# Minibinder substitutions against an IS66 family transposase

The target is an IS66 family transposase from an unclassified Halorhodospira.

Target sequence: KKLARQGASRGALPENLPREPKRHDYTDEQRRELEARYGPLEEVSVEITETLEYRPGSFYVLRHERPNYAVTDESGERTIITPDKSTAPIPGSQAGVTLIAHAILSKVDDKLPLNRIANQFARDGMKLPRQRLDDYFSSAARVLAPVATCIHEDALNS

Starting binder: SYARMYEAALRWLAALRRARRRGPASEILDEFIEAVEPLIRWARREVRREARRRGGRGGHHHQ

All structures and binding effects here are computed, and none has been tested by experiment.

## Step 1: W12→F

W12→F, in the binder's first helix, ranks higher than the starting design. Tryptophan lies against target I104, L105 and L144, while phenylalanine meets A101, L105 and V147. The smaller ring may fit this hydrophobic patch more comfortably. The variant becomes the parent sequence, on which further substitutions are made.

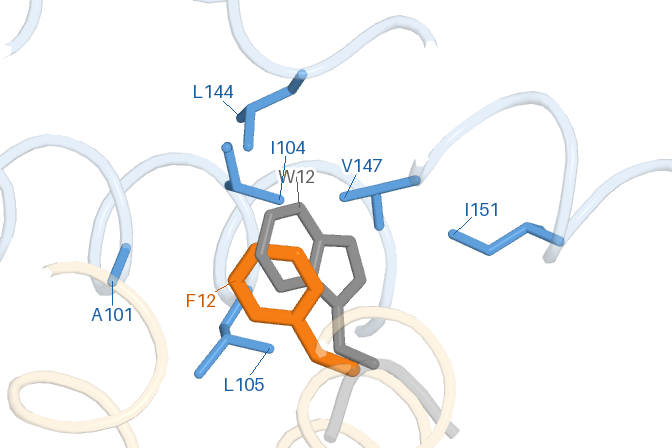
W12→F, with the old side chain gray, the new one orange, and target residues including A101, L105 and V147 blue. Here and below, any dashes link polar atoms that lie close in one sampled model; the discussion ignores those that don't recur across predictions.

## Step 2: F12→I

With F12→I, the design ranks far lower. No reliable pose emerges, but a branched aliphatic side chain plausibly cannot replace the ring against target A101, L105 and V147. The binder keeps F12.

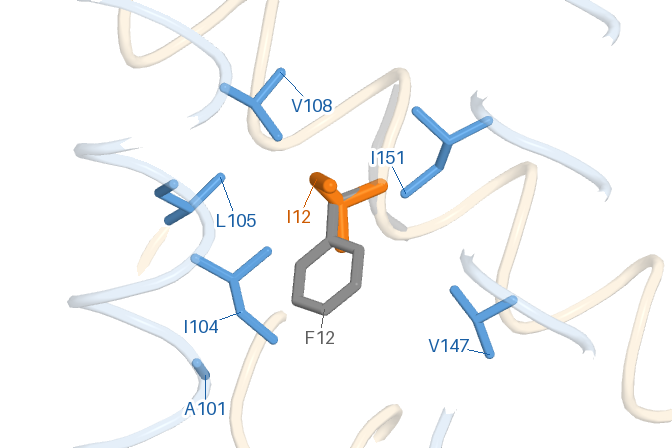
F12→I among target A101, I104, L105 and V147.

## Step 3: R4→I

R4→I, early in the first helix, is predicted to bind more weakly and is dropped. Both side chains only graze target D109, so the contacts do not explain the loss, though positive charge near this acidic residue may help.

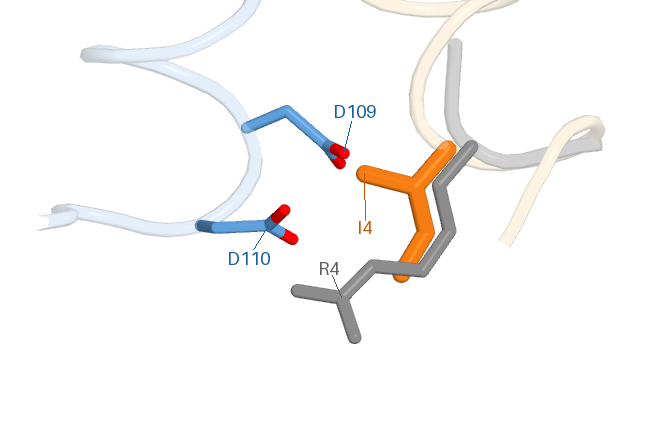
R4→I beside target D109 and D110.

## Step 4: F12→V

F12→V ranks far below the parent sequence and is discarded. Its placement is uncertain. Valine, smaller still than isoleucine, probably cannot span the surface that the ring covers from target A101 to V147.

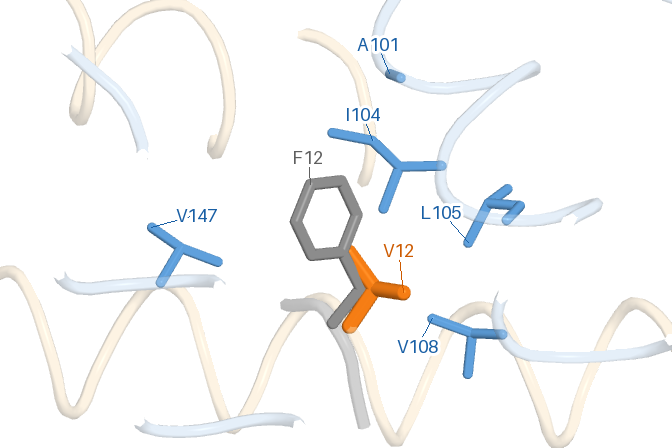
F12→V with target A101, L105 and V147.

## Step 5: M5→R

The first-helix substitution M5→R is predicted to bind more tightly. Methionine rests on target H102 and L105, whereas arginine hydrogen-bonds to S106 and forms a salt bridge with D109. A long cationic side chain appears to suit this polar edge. Elsewhere, binder L39 gains target Y54, and binder F32 loses target A101. R5 is carried forward.

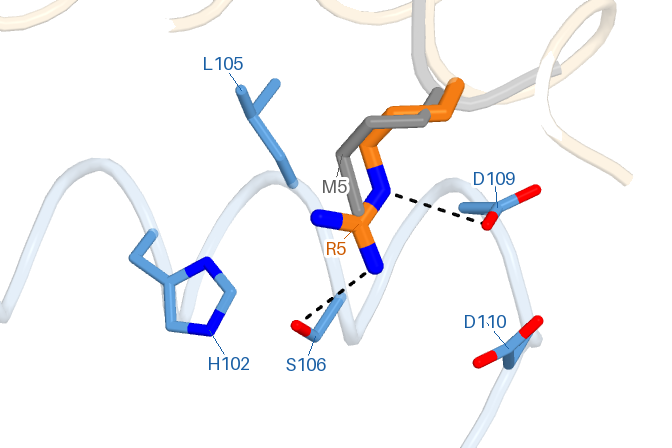
M5→R near target H102, L105, S106 and D109.

## Step 6: L39→I

L39→I, in the second helix, leaves the ranking essentially unchanged. Isoleucine keeps target H102 and L105 but gives up Y54, P56 and A101. New salt bridges, from binder R5 to target D110 and binder R18 to target E153, may offset this. The parent sequence retains leucine.

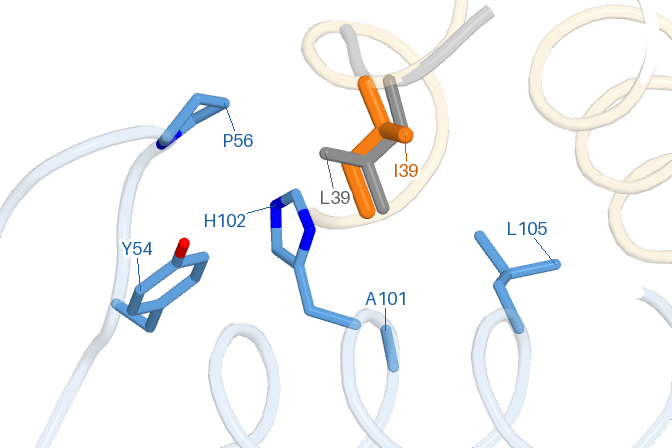
L39→I with target Y54, P56, A101, H102 and L105.

## Step 7: A8→S + A9→K + R22→L

Together, A8→S + A9→K + R22→L in the first helix rank far lower and are not kept. Position 8 trades target V108 for a glancing contact with D109. Position 9 leaves target L105 for D109 and a salt bridge with D110, and position 22 loses its faint touch on target C150. Removing small nonpolar contacts may outweigh the new ion pair, but no single substitution can be blamed.

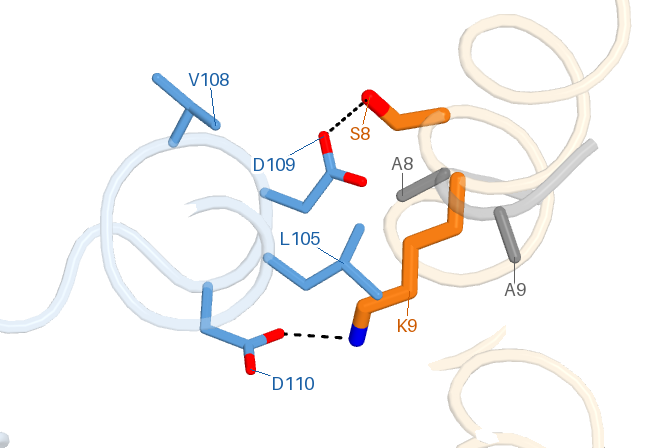
A8→S and A9→K beside target L105, V108, D109 and D110.

## Step 8: A19→L

Predicted binding is much weaker with A19→L, which yields no dependable pose. This first-helix alanine sits against target P146 and V147, where there is probably little room for leucine. Alanine stays.

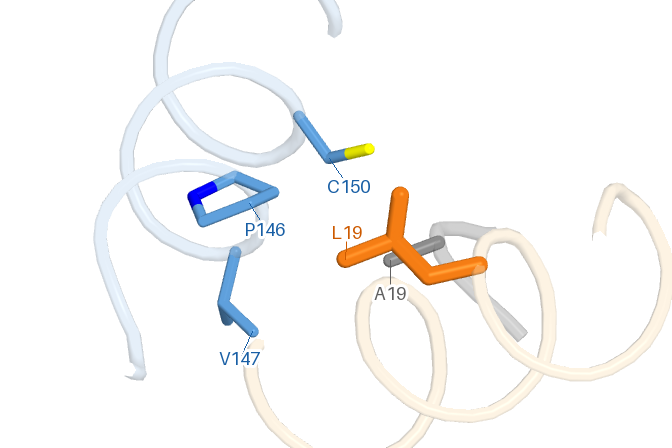
A19→L facing target P146, V147 and C150.

## Step 9: R5→M + S26→D + L39→I

R5→M + S26→D + L39→I ranks lower and is set aside. Methionine touches target L105 but lacks arginine's bonds to S106 and D109. Binder loop position 26 has no lasting contact either way, and position 39 loses target Y54 and P56. Given steps 5 and 6, losing arginine is a likely cause, although S26→D is not tested alone.

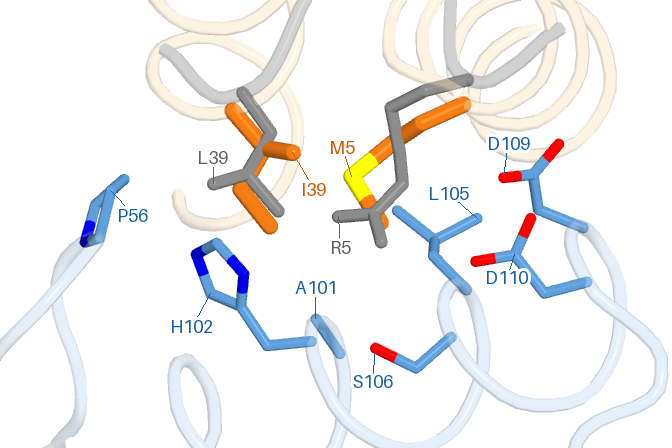
R5→M and L39→I with target P56, L105, S106 and D109.

## Step 10: R5→L + R22→E + F32→L

The combination R5→L + R22→E + F32→L ranks far lower, so the parent sequence stands. The variant cannot be placed reliably. It removes the charge paired with target D109, reverses a charge near target C150, and replaces the second-helix ring that meets target V97, I100 and L144. Any of these could contribute.

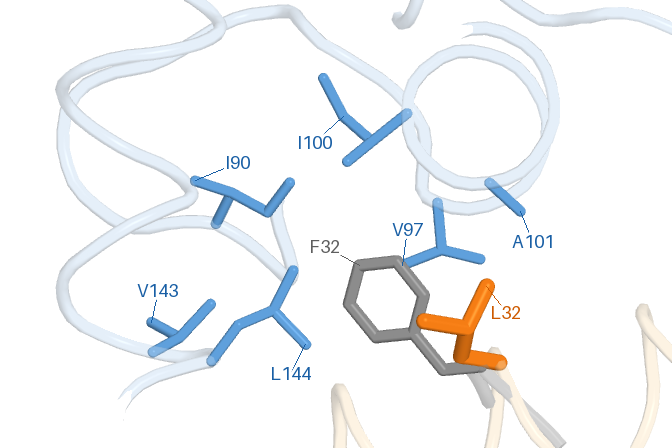
F32→L, laid onto the earlier design's pose, with target V97, I100 and L144.

## Step 11: R4→M + F12→Q + F32→L

R4→M + F12→Q + F32→L is predicted to bind far more weakly and is rejected. No clear pose results. In this model of the parent sequence, binder R4 bonds to target D109, and binder F12 meets target A101, I104, L105 and V147. Polar glutamine should suit that patch poorly, but its effect cannot be separated from the others.

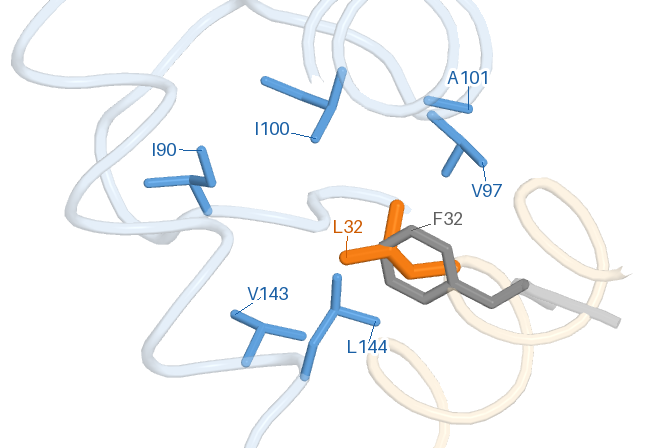
F32→L among target I90, V97, I100 and L144.

## Step 12: F32→L

On its own, F32→L ranks far lower. Leucine reaches the same target residues, V97, I100 and L144, so the contacts offer no explanation; the broader ring may fill the space better. This substitution could account for much of the loss in steps 10 and 11. The binder keeps F32.

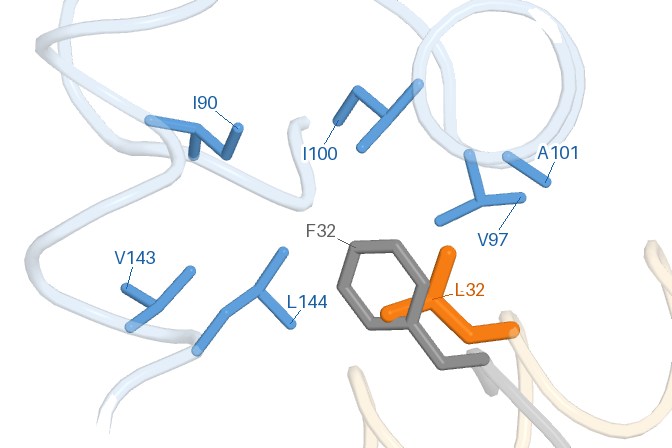
F32→L with target V97, I100, V143 and L144.

## Step 13: A35→L

A35→L, in the second helix, ranks much lower and is dropped. Alanine nestles against target V97 and T98, while the leucine variant has no trustworthy pose. The added bulk may hold the helices apart.

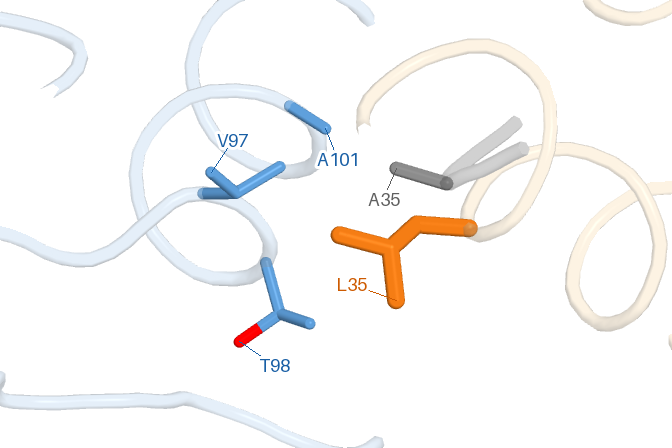
A35→L opposite target V97, T98 and A101.

## Step 14: R18→L

Predicted binding weakens with R18→L in the first helix. Arginine only brushes target C150 here, and leucine makes no stable contact. Its salt bridges to target D154 at the start and E153 in step 6 suggest that arginine's charge matters. It is retained.

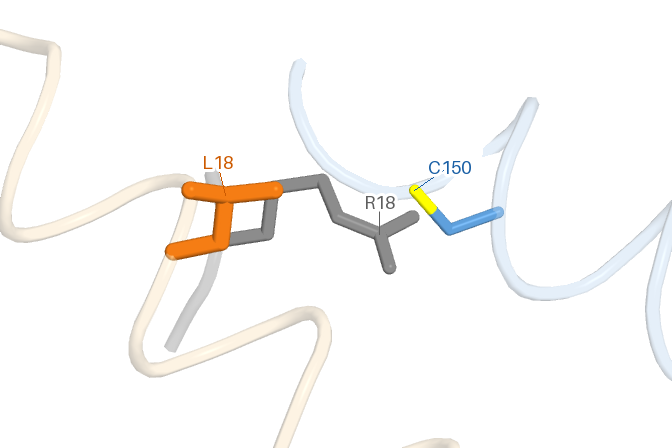
R18→L near target C150.

## Step 15: E31→L + L39→I + A43→L

E31→L + L39→I + A43→L, all in the second helix, ranks higher. Position 31 keeps target V97 and adds S86 and A88, while binder E27 gains hydrogen bonds to target S86. Position 39 retains target A101, H102 and L105 but loses Y54 and P56, and position 43 has no steady contact before or after. Binder F12 exchanges target A101 for L144, and binder R5 loses its hydrogen bond to target S106.

Closer engagement of the target's S86 loop is a plausible benefit, but the gain belongs to the whole set, which enters the parent sequence.

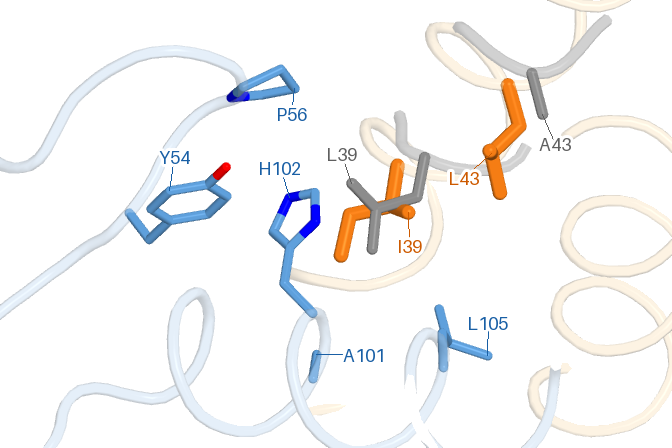
L39→I and A43→L with target Y54, P56, H102 and L105.

## Step 16: A35→Y

A35→Y is predicted to bind much more weakly, and its pose is unresolved. Like leucine, tyrosine seems too large for the close approach to target V97 and T98. Alanine remains.

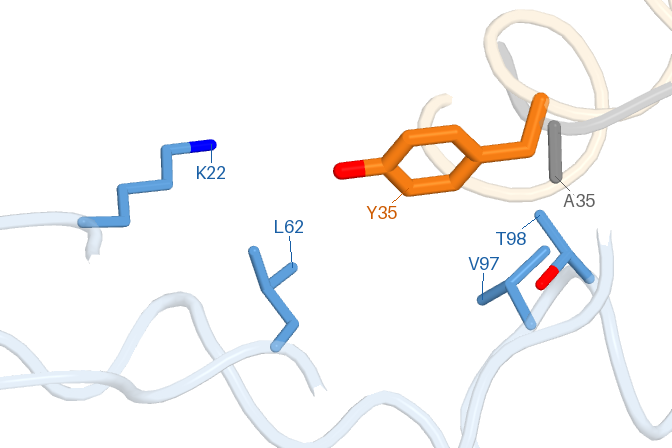
A35→Y with target K22, L62, V97 and T98.

## Step 17: R4→F

R4→F ranks about level with the parent sequence and is not adopted. Arginine skims target D109, whereas phenylalanine lies against V108 and D109. That added packing, which isoleucine lacks in step 3, may compensate for the lost charge.

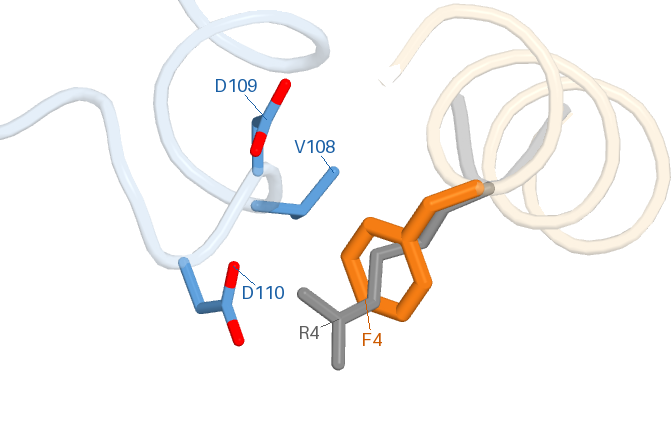
R4→F beside target V108, D109 and D110.

## Step 18: I39→L

The reversion I39→L ranks far lower. Leucine keeps target L105 and regains P56 but loses A101 and H102. Binder E27 also loses its hydrogen bonds to target S86, and binder R5 trades target L105 for a backbone hydrogen bond to D109. Since the two side chains perform alike in step 6, the preference probably depends on binder L31, L43 or both. Isoleucine stays.

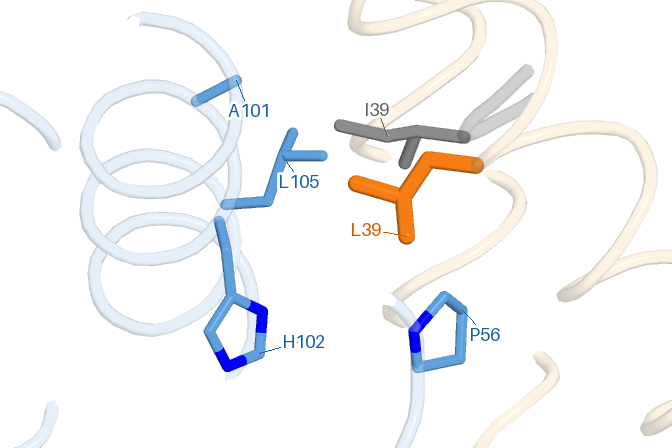
I39→L among target P56, A101, H102 and L105.

## Step 19: R22→K

R22→K makes little difference to predicted binding and is not carried forward. Arginine forms a salt bridge with target E153, while lysine merely grazes C150, suggesting that this peripheral ion pair contributes little.

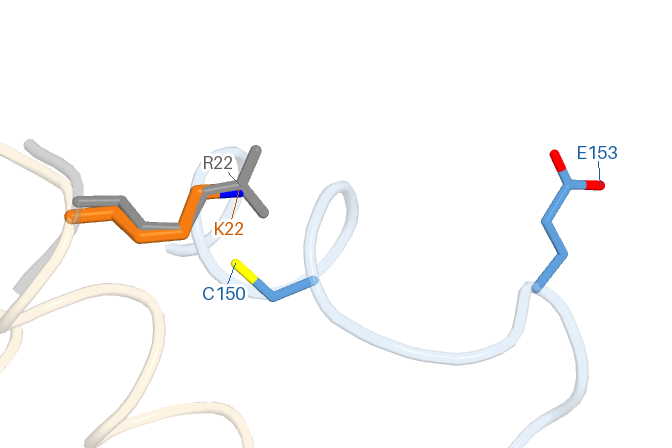
R22→K near target C150 and E153.

## The resulting design: M5→R + W12→F + E31→L + L39→I + A43→L

The best design comes from step 15. It ranks far higher than the start, and its interface is predicted with confidence.

Final binder: SYARRYEAALRFLAALRRARRRGPASEILDLFIEAVEPIIRWLRREVRREARRRGGRGGHHHQ

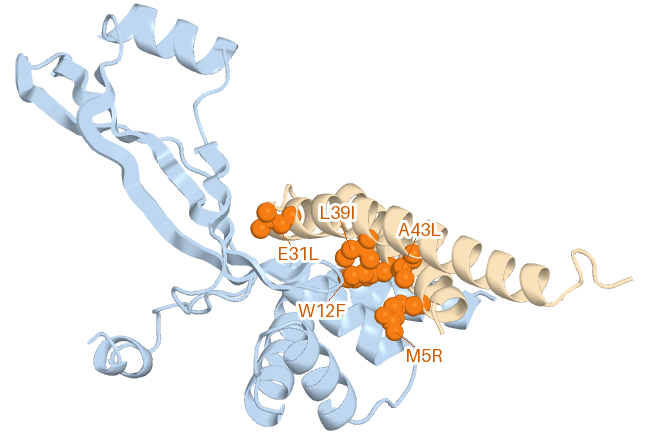
The final complex, with the target pale blue, the binder pale orange and the side chains that differ from the start as orange spheres.

## What this target wants from a binder

The predictions favor a hydrophobic core built on phenylalanine at binder positions 12 and 32. F12 covers target I104, L105, L144 and V147, and F32 covers target P89, V97, I100, A101 and L144. Beside them, binder positions 19 and 35 favor alanine, apparently because the helices approach closely there.

On the binder's second helix, L31, I39 and L43 are favored as a set, accompanied by hydrogen bonds from E27 to target S86. At the acidic edges, the predictions favor arginine at binder position 5, facing target D109, and at 18, facing target D154. Binder positions 4 and 22 allow some latitude, accepting phenylalanine and lysine respectively.

The predictions argue against smaller aliphatic residues at binder positions 12 and 32, bulky ones at 19 and 35, and aliphatic replacements for the arginines at 4, 5 and 18. Leucine at 39 is also best avoided once L31 and L43 are present: a swap that is neutral in one sequence can be costly in another.